Mutating a nanobody against a Rotaria PDZ domain-containing protein

The starting design is a 115-residue nanobody modelled against a PDZ domain-containing protein from Rotaria, possibly a single domain of it. All structures and binding outcomes here are computed predictions, not laboratory measurements.

Target sequence: MCQELPTFDYKDHWQEEEIVLERSSNDNDTSLGFRIAGGNDQPFVENFTSIIVIHITENGLVDRDGRLKLYDIILRVNGVDYSNIKHQTAVRILKMSRNIVQLLIRRLVPQLIEVIELKYSNGN

Starting design: QLQLVESGGGLVQAGGSMRLSCAASRNIEHFTVGWHRQAPGKQRELVAKIFNSKTAYADSVKGRFTISRDNTKNTVYLQMNSLKVEDTAVYYCAAYIVALGLDYWGQGTQVTVSS

Here is the predicted structure of the unmutated complex.
């Protein structure tokens, strides 16, 4: 039997952040330093099709910038909507981005993550 | 959907050992996997969890229990040594990513420690 998360309404507990990454001339031919999972054709798990950050390369551009986090949901890249996109299209757009990469991301607010972790850890 | 199946529970004498297994129906590499237990009349509590190579344990089991992961078998283990009567509980395996609001639970396996 699958157990659900607590019956909280999560819509008030998501935050969105705009992150603007800039490649220097020294970085022009390198990856941004993160990998994604998801896509409407390759769900991360059944019925979870969001594009998410699944890996951040140590000392890569994204890691050095510090704002993008593991499991961030990517909503938009340089004006392109990521909320209903195929996996390979999402990868291609990120790889073909020029020196300015504007990301809109969504994540759970840190306060809720802490509360949920306490419930599962029993760690008072 | 991701399914978790616990095995290895049963009856054991105090001071004995037992190994629980949690088999996942698919790759759980990116999940935190935890063992939780619930004794009669008590709330479910975390026993141990593992994410990548990092582990954490409840104080009541430190030094006696060891969680480990075999990603090639999609399986997580709980080695329980020096068992006490108070370890008697139903043990549940859970896999979760809190940041994504995802969690999956097994059906549980009974562990009974007799004196």
């Amino acid at each position: 039997m699958c157990q659900e998360l607590p019956t909280f309404d999560y819509k008030d507990h998501w935050q969105e952040e705009e992150i603007v990454l800039e490649r220097s001339s020294n970085d022009n031919d390198t990856s941004l330093g993160f990998r994604i999972a998801g896509g409407n054709d390759q769900p991360f798990v059944e019925n979870f099709t969001s594009i998410i950050v699944i890996h951040i390369t140590e000392n890569g551009l994204v890691d050095r910038d510090g704002r993008l986090k593991l499991y961030d949901i990517i909503l938009r890249v340089n004006g392109v909507d990521y909320s209903n996109i195929k996996h390979q299209t999402a990868v291609r757009i990120l790889k073909m981005s020029r020196n300015i990469v504007q990301l809109l991301i969504r994540r759970l607010v840190p306060q809720l993550i802490e509360v949920i972790e306490l419930k599962y850890s029993n760690g008072n | 959907q991701l399914q978790l199946v616990e095995s290895g529970g049963g009856l054991v004498q105090a001071g004995g050992s037992m190994r629980l297994s949690c088999a996942a129906s698919r790759n759980i590499e990116h999940f935190t996997v935890g063992w939780h237990r619930q004794a009669p009349g008590k709330q479910r509590e975390l026993v141990a969890k593992i994410f990548n190579s990092k582990t954490a344990y409840a104080d009541s089991v430190k030094g006696r229990f060891t969680i480990s992961r075999d990603n090639t078998k999609n399986t997580v283990y709980l080695q329980m040594n020096s068992l006490k009567v108070e370890d008697t509980a139903v043990y549940y395996c859970a896999a979760y990513i809190v940041a994504l609001g995802l969690d999956y639970w097994g059906q549980g396996t009974q562990v009974t420690v007799s004196s």

Numbering runs sequentially along each chain, without an antibody scheme. In the binder's CDR3 loop, Ile97, Ala99, Leu100 and Leu102 cover a hydrophobic target patch comprising Phe44, Val45, Phe48, Ile52 and Tyr71, with CDR1's His30 and Phe31 alongside. Binder Val98, Asp103 and nearby framework residues meet the target's helical stretch from Ile113 to Ser121. Every mutation below is in the binder, and each candidate is built on and compared with the best design so far.

1. The takeaway for Phe51→Trp with Ile97→Val: predicted binding holds steady. Valine keeps isoleucine's packing against target Phe44 and Tyr71, while position 51, in CDR2, loses only a glancing contact with that tyrosine. The starting design stays.

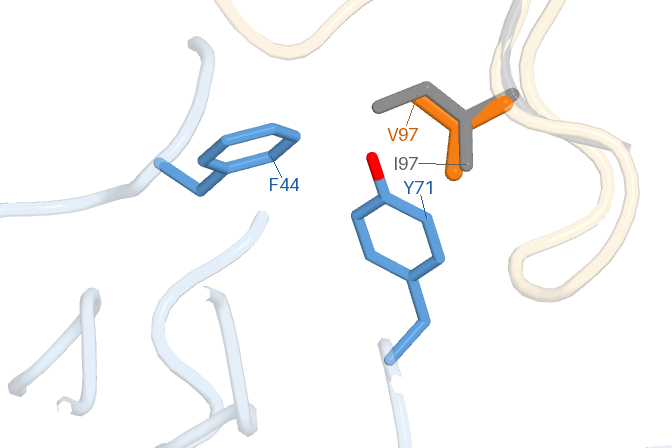
Ile97→Val beside target Phe44 and Tyr71, with the old side chain gray, the new one orange and target residues blue. Throughout, dashed lines are the polar contacts of just the one model drawn; the text goes by what most predictions agree on, which may be fewer bonds.

2. What Ala99→Val does to predicted binding is weaken it. Alanine rests against target Tyr71, whereas the variant cannot be placed reliably. Space for a branched side chain may be limited, and alanine stays.

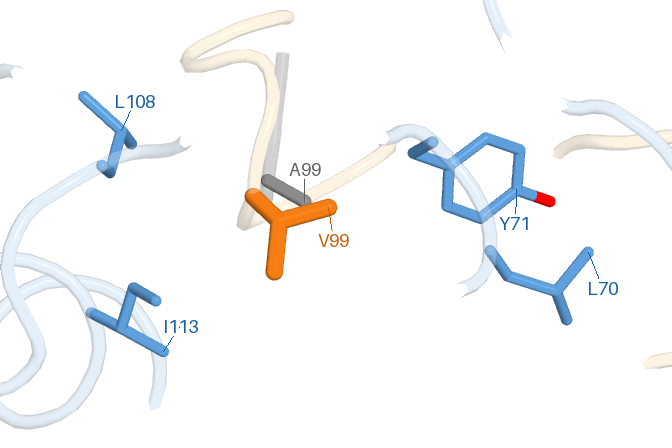
Ala99→Val among target Leu70, Tyr71, Leu108 and Ile113.

3. With His30→Leu, binding is expected to increase. Both residues lie against target Phe44 and Ile54 and make a backbone hydrogen bond to target Tyr71. Nonpolar leucine probably suits this greasy surface better, and it is carried forward.

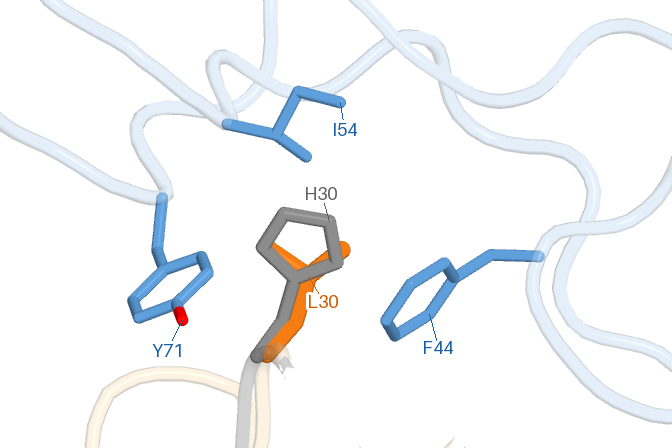
His30→Leu beside target Phe44, Ile54 and Tyr71.

4. The takeaway for Leu30→Trp with Leu100→Met: predicted binding deteriorates sharply. Leu30 lay on target Phe44 and Ile54, and Leu100 among target Phe48, Ile52, Tyr71 and Ile73; now no dependable pose emerges. Tryptophan's bulk is a plausible cause, though this pair alone cannot show it. Both are dropped.

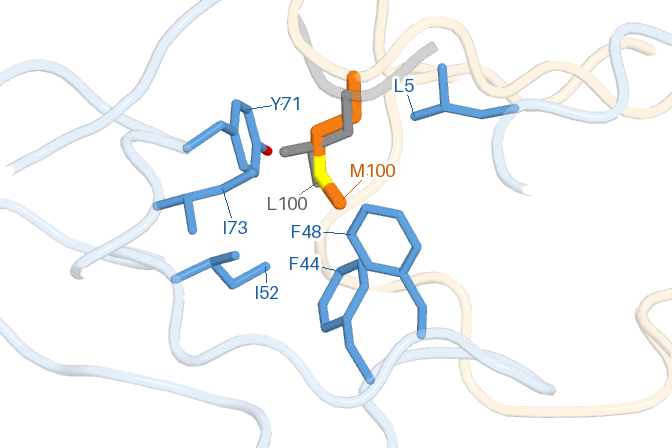
Leu100→Met among target Phe44, Phe48, Ile52, Tyr71 and Ile73.

5. What Leu100→Tyr does to modelled binding is weaken it greatly. Leucine occupied the hydrophobic pocket around target Ile52 and Tyr71, and the variant has no convincing placement. A rigid ring with a polar tip likely fits poorly there, so leucine stays.

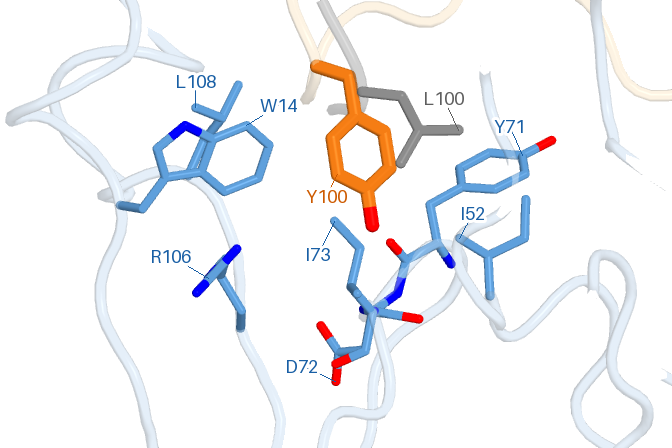
Leu100→Tyr, laid onto the earlier pose, near target Trp14, Ile52, Tyr71 and Ile73.

6. With Tyr57→Lys and Leu102→Ile, binding is expected to increase. Position 57, in CDR2, has no lasting target contact before or after. Leu102 packed against target Phe44 and Val45, whereas isoleucine only grazes them and target Leu5. These contacts do not explain the gain; both mutations are kept.

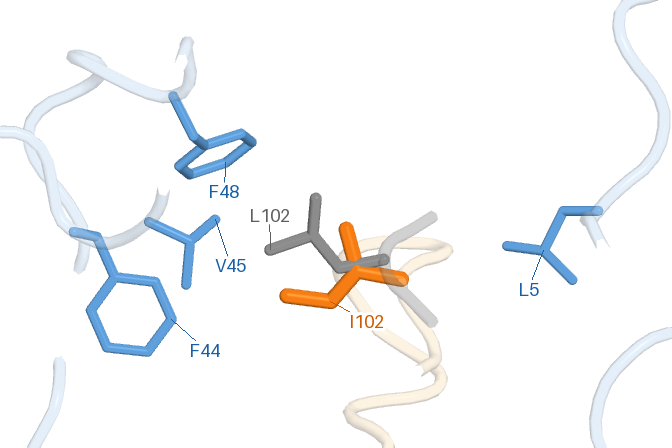
Leu102→Ile near target Leu5, Phe44, Val45 and Phe48.

7. The takeaway for Arg26→Met with Leu100→Val: predicted binding deteriorates badly. Arg26, in CDR1, hydrogen-bonded to the backbone of target Phe44, which methionine's side chain cannot do, and valine may underfill leucine's pocket. The new pose is uncertain and the effects are inseparable. Neither is kept.

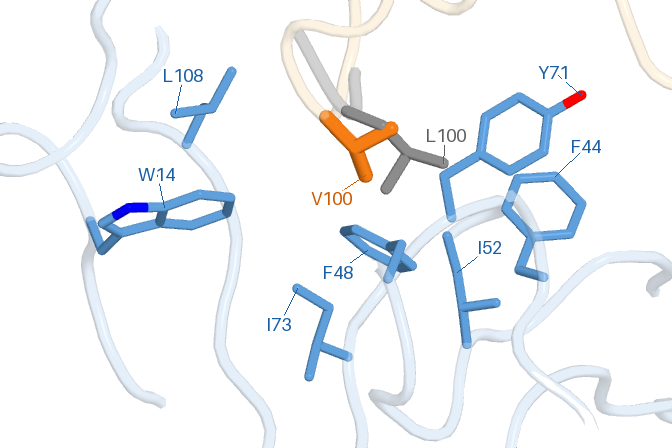
Leu100→Val among target Phe44, Phe48, Ile52 and Tyr71.

8. What Arg26→Lys with Leu30→Val does to computed binding is weaken it greatly. Lysine trades arginine's hydrogen bond for a salt bridge to target Glu46. Valine loses leucine's hold on target Phe44, Ile54 and Tyr71, merely brushing Val45. The binder shifts, and its Val98 leaves target Ile113 and Glu117. The pair is discarded.

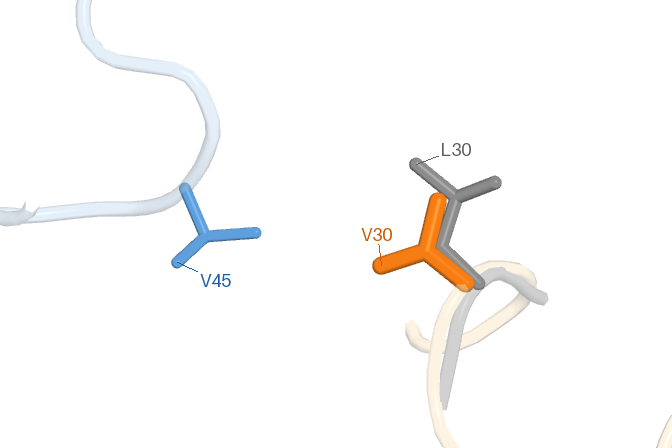
Leu30→Val near target Val45, with the old binder laid onto the new pose.

9. With Tyr96→Trp and Gly101→Ala in CDR3, binding is expected to increase. Tryptophan keeps the packing on target Tyr120, while alanine adds target Ile116 to glycine's faint contacts with Leu5 and Leu108. Binder His36 gains a hydrogen bond to the backbone of target Tyr120. A broader ring or a stiffer loop could be helping, and both mutations go forward.

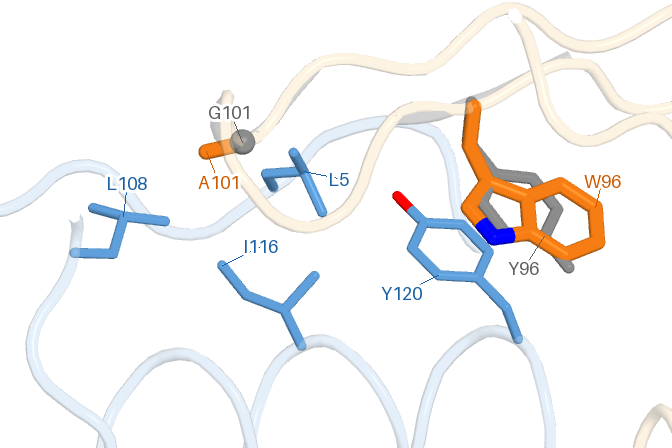
Gly101→Ala and Tyr96→Trp with target Leu5, Leu108, Ile116 and Tyr120.

10. The takeaway for Trp96→Tyr with Ile102→Leu: predicted binding holds steady. Tyrosine still meets target Tyr120, and leucine reaches target Val45 as well as Phe44. Tolerance of these reversions hints that Ala101 and perhaps Lys57 contributed to the earlier gains, though neither is isolated. Trp96 and Ile102 stay.

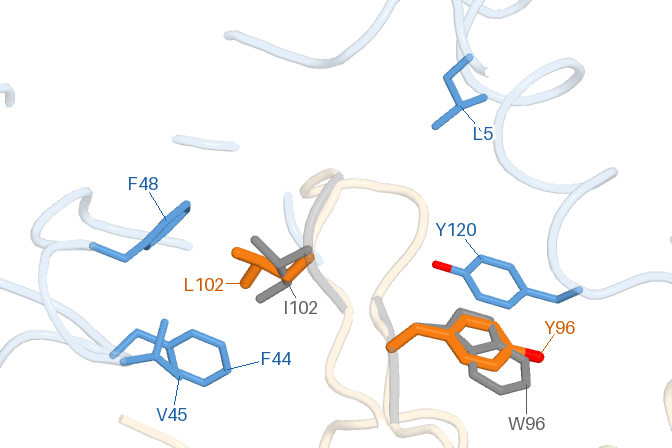
Ile102→Leu and Trp96→Tyr with target Phe44, Val45 and Tyr120.

11. What Ile97→Phe with Val98→Ile does to predicted binding is weaken it severely. Position 97 still meets target Phe44 and Tyr71, but position 98 loses target Ile113, Glu117 and Tyr120, retaining Ile116. The binder moves, pulling its Leu30 off target Ile54 and Tyr71. Added bulk may be prying it out of place; neither mutation is kept.

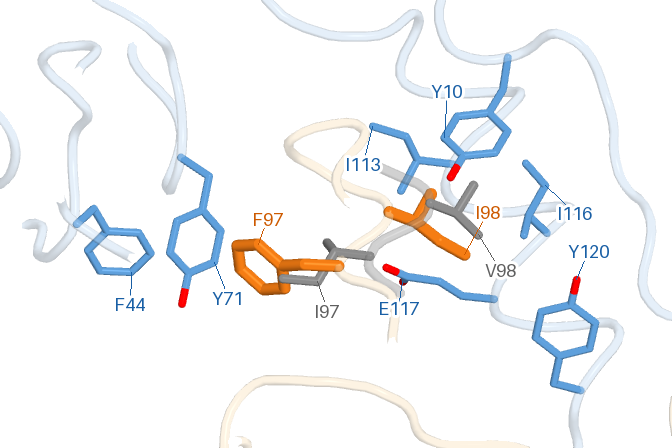
Val98→Ile and Ile97→Phe near target Phe44, Tyr71 and Ile116, with the old binder laid onto the new pose.

12. With Trp96→Phe and Ile97→Ser, binding is expected to fall steeply. The old residues covered target Tyr120, Phe44 and Tyr71, and the variant yields no trustworthy pose. Since position 96 tolerates tyrosine, small, polar serine is the likelier culprit. Both are dropped.

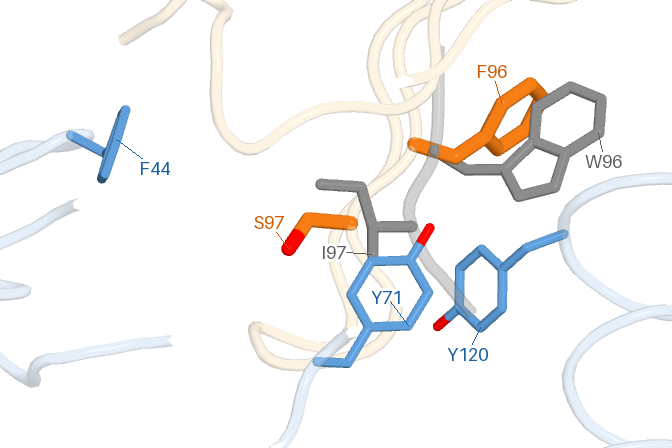
Trp96→Phe and Ile97→Ser with target Phe44, Tyr71 and Tyr120.

13. The takeaway for Ile97→Leu: predicted binding deteriorates. Both residues touch target Phe44 and Tyr71, so the contacts offer no explanation. Valine's earlier tolerance suggests a preference for branching next to the backbone. Isoleucine stays.

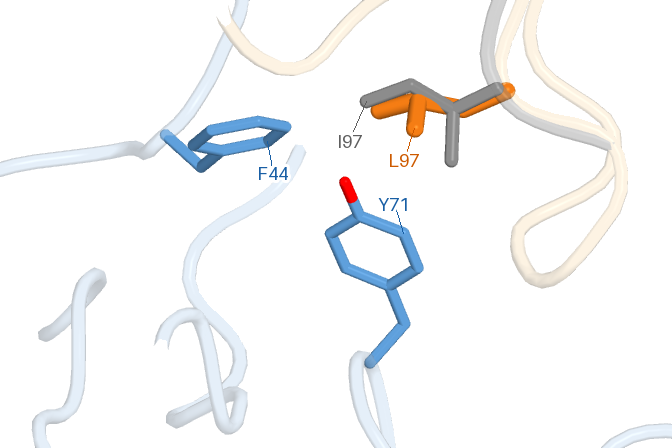
Ile97→Leu beside target Phe44 and Tyr71.

14. What Leu100→Met does to modelled binding is leave it about as is. Flexible methionine reproduces leucine's contacts with target Phe44, Phe48, Ile52 and Tyr71. This points to Trp30 as the trouble in candidate 4, although the surrounding design has since changed. Leucine is retained.

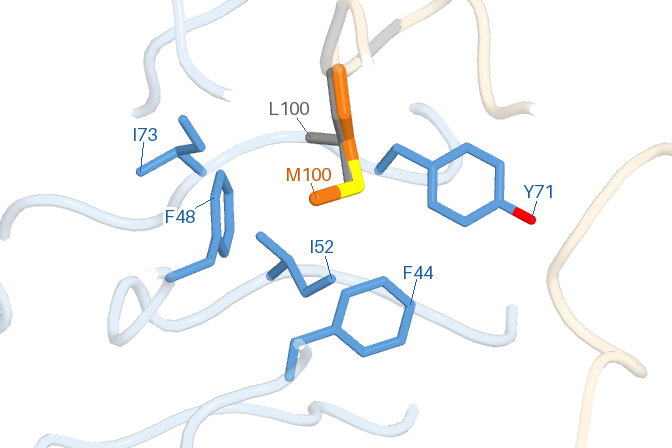
Leu100→Met among target Phe44, Phe48, Ile52, Tyr71 and Ile73.

15. With Trp96→Val and Ile102→Glu, binding is expected to decrease greatly. Valine removes the ring that met target Tyr120, and glutamate puts a charge where isoleucine lay on target Phe44. Either could explain why no reliable pose appears, and neither is kept.

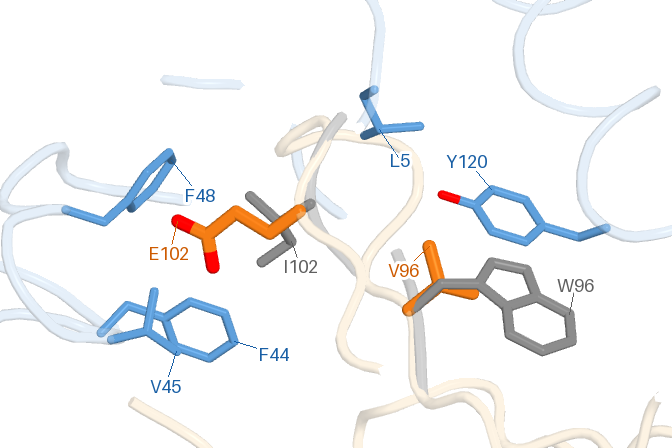
Ile102→Glu and Trp96→Val, laid onto the earlier pose, near target Phe44, Val45 and Tyr120.

16. The takeaway for Ala99→Val with Asp103→Asn: predicted binding deteriorates sharply. Neutral asparagine still touches target Tyr120 but loses aspartate's hydrogen bond to it and the salt bridge to target Lys119. Valine reaches target Ile113 as well as Tyr71, yet was unfavorable alone, so both mutations may contribute. They are discarded.

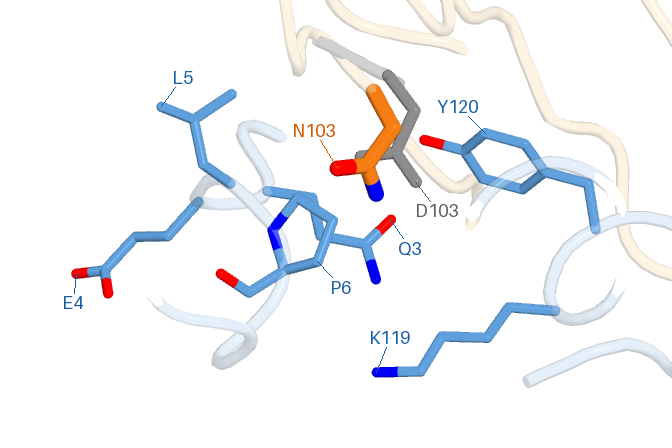
Asp103→Asn near target Leu5, Lys119 and Tyr120.

17. What Ala58→Thr with Asp103→Tyr does to computed binding is weaken it. Position 58, in CDR2, goes from no stable contact to skimming target Asn124. Tyrosine packs against target Leu5, Ile116 and Tyr120 and hydrogen-bonds to Ser121, but the salt bridge disappears, and binder Trp96 and Val98 leave target Tyr120. The new contacts apparently fail to compensate, and the pair is dropped.

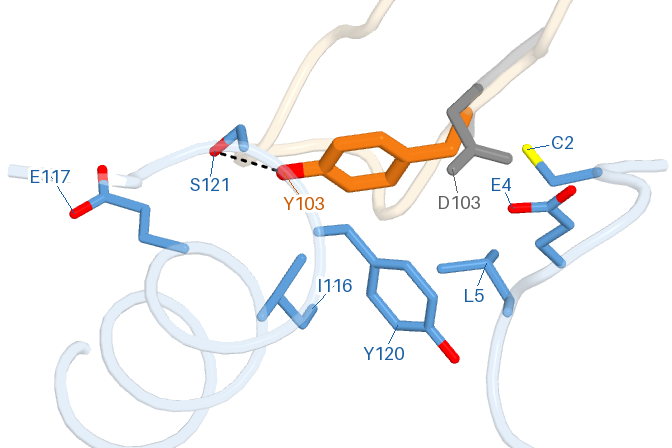
Asp103→Tyr near target Leu5, Ile116, Tyr120 and Ser121.

18. With Leu30→His and Ser53→Thr, binding is expected to decrease. Histidine keeps leucine's contacts with target Phe44, Ile54 and Tyr71, while position 53, in CDR2, has no persistent contact either way. This fits the nonpolar preference inferred from candidate 3. Neither is kept.

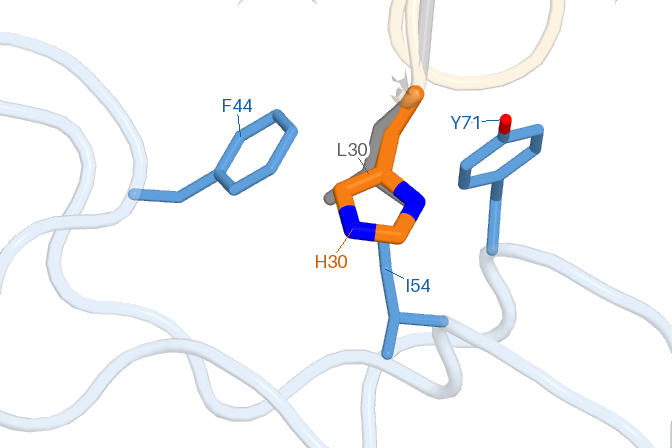
Leu30→His beside target Phe44, Ile54 and Tyr71.

19. The takeaway for Leu30→Lys with Asp103→Phe: predicted binding deteriorates severely. Lysine retains target Phe44 but loses Ile54 and Tyr71. Phenylalanine lies against target Tyr10 and Tyr120 without aspartate's polar bonds, and the binder shifts. Charge on a greasy patch and a lost salt bridge may both hurt; the pair is dropped.

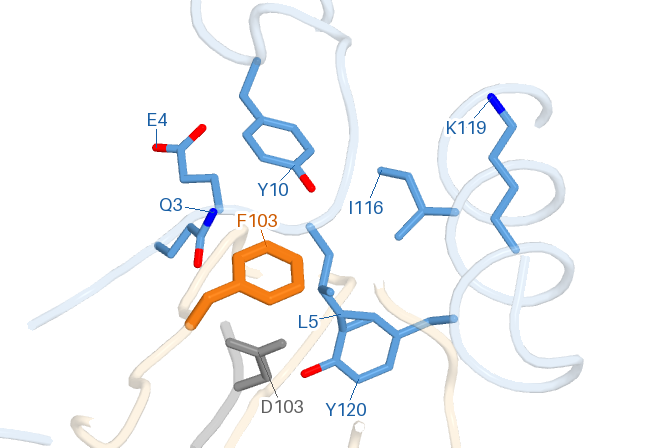
Asp103→Phe near target Tyr10, Lys119 and Tyr120.

The best design overall is candidate 9, carrying His30→Leu, Tyr57→Lys, Tyr96→Trp, Gly101→Ala and Leu102→Ile. It is predicted to bind far better than the starting design, with a confidently modelled interface.

Final design: QLQLVESGGGLVQAGGSMRLSCAASRNIELFTVGWHRQAPGKQRELVAKIFNSKTAKADSVKGRFTISRDNTKNTVYLQMNSLKVEDTAVYYCAAWIVALAIDYWGQGTQVTVSS

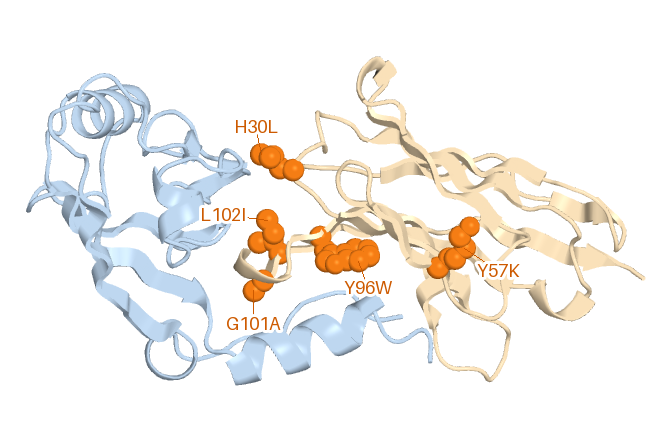
The final complex, with the target pale blue, the binder pale orange and side chains that differ from the start as orange spheres.

On the target patch around Phe44 and Tyr71, the predictions favor moderately sized hydrophobic side chains. In the binder, this means leucine at 30, isoleucine or perhaps valine at 97, small alanine at 99, leucine or methionine at 100, and isoleucine or leucine at 102. Binder Arg26 adds a hydrogen bond to the target backbone, though its value is never tested alone.

Along the target's helical stretch, they favor a binder with an aromatic ring at 96, compact valine at 98 and aspartate at 103 to pair with target Lys119 and Tyr120. Binder Ala101 and Lys57 are also worth retaining, although all these preferences rest on paired mutations. The changes to avoid are added bulk at binder positions 97 to 99, large rings or shorter side chains at 30 and 100, polar or charged groups on the hydrophobic patch, and loss of the negative charge at 103.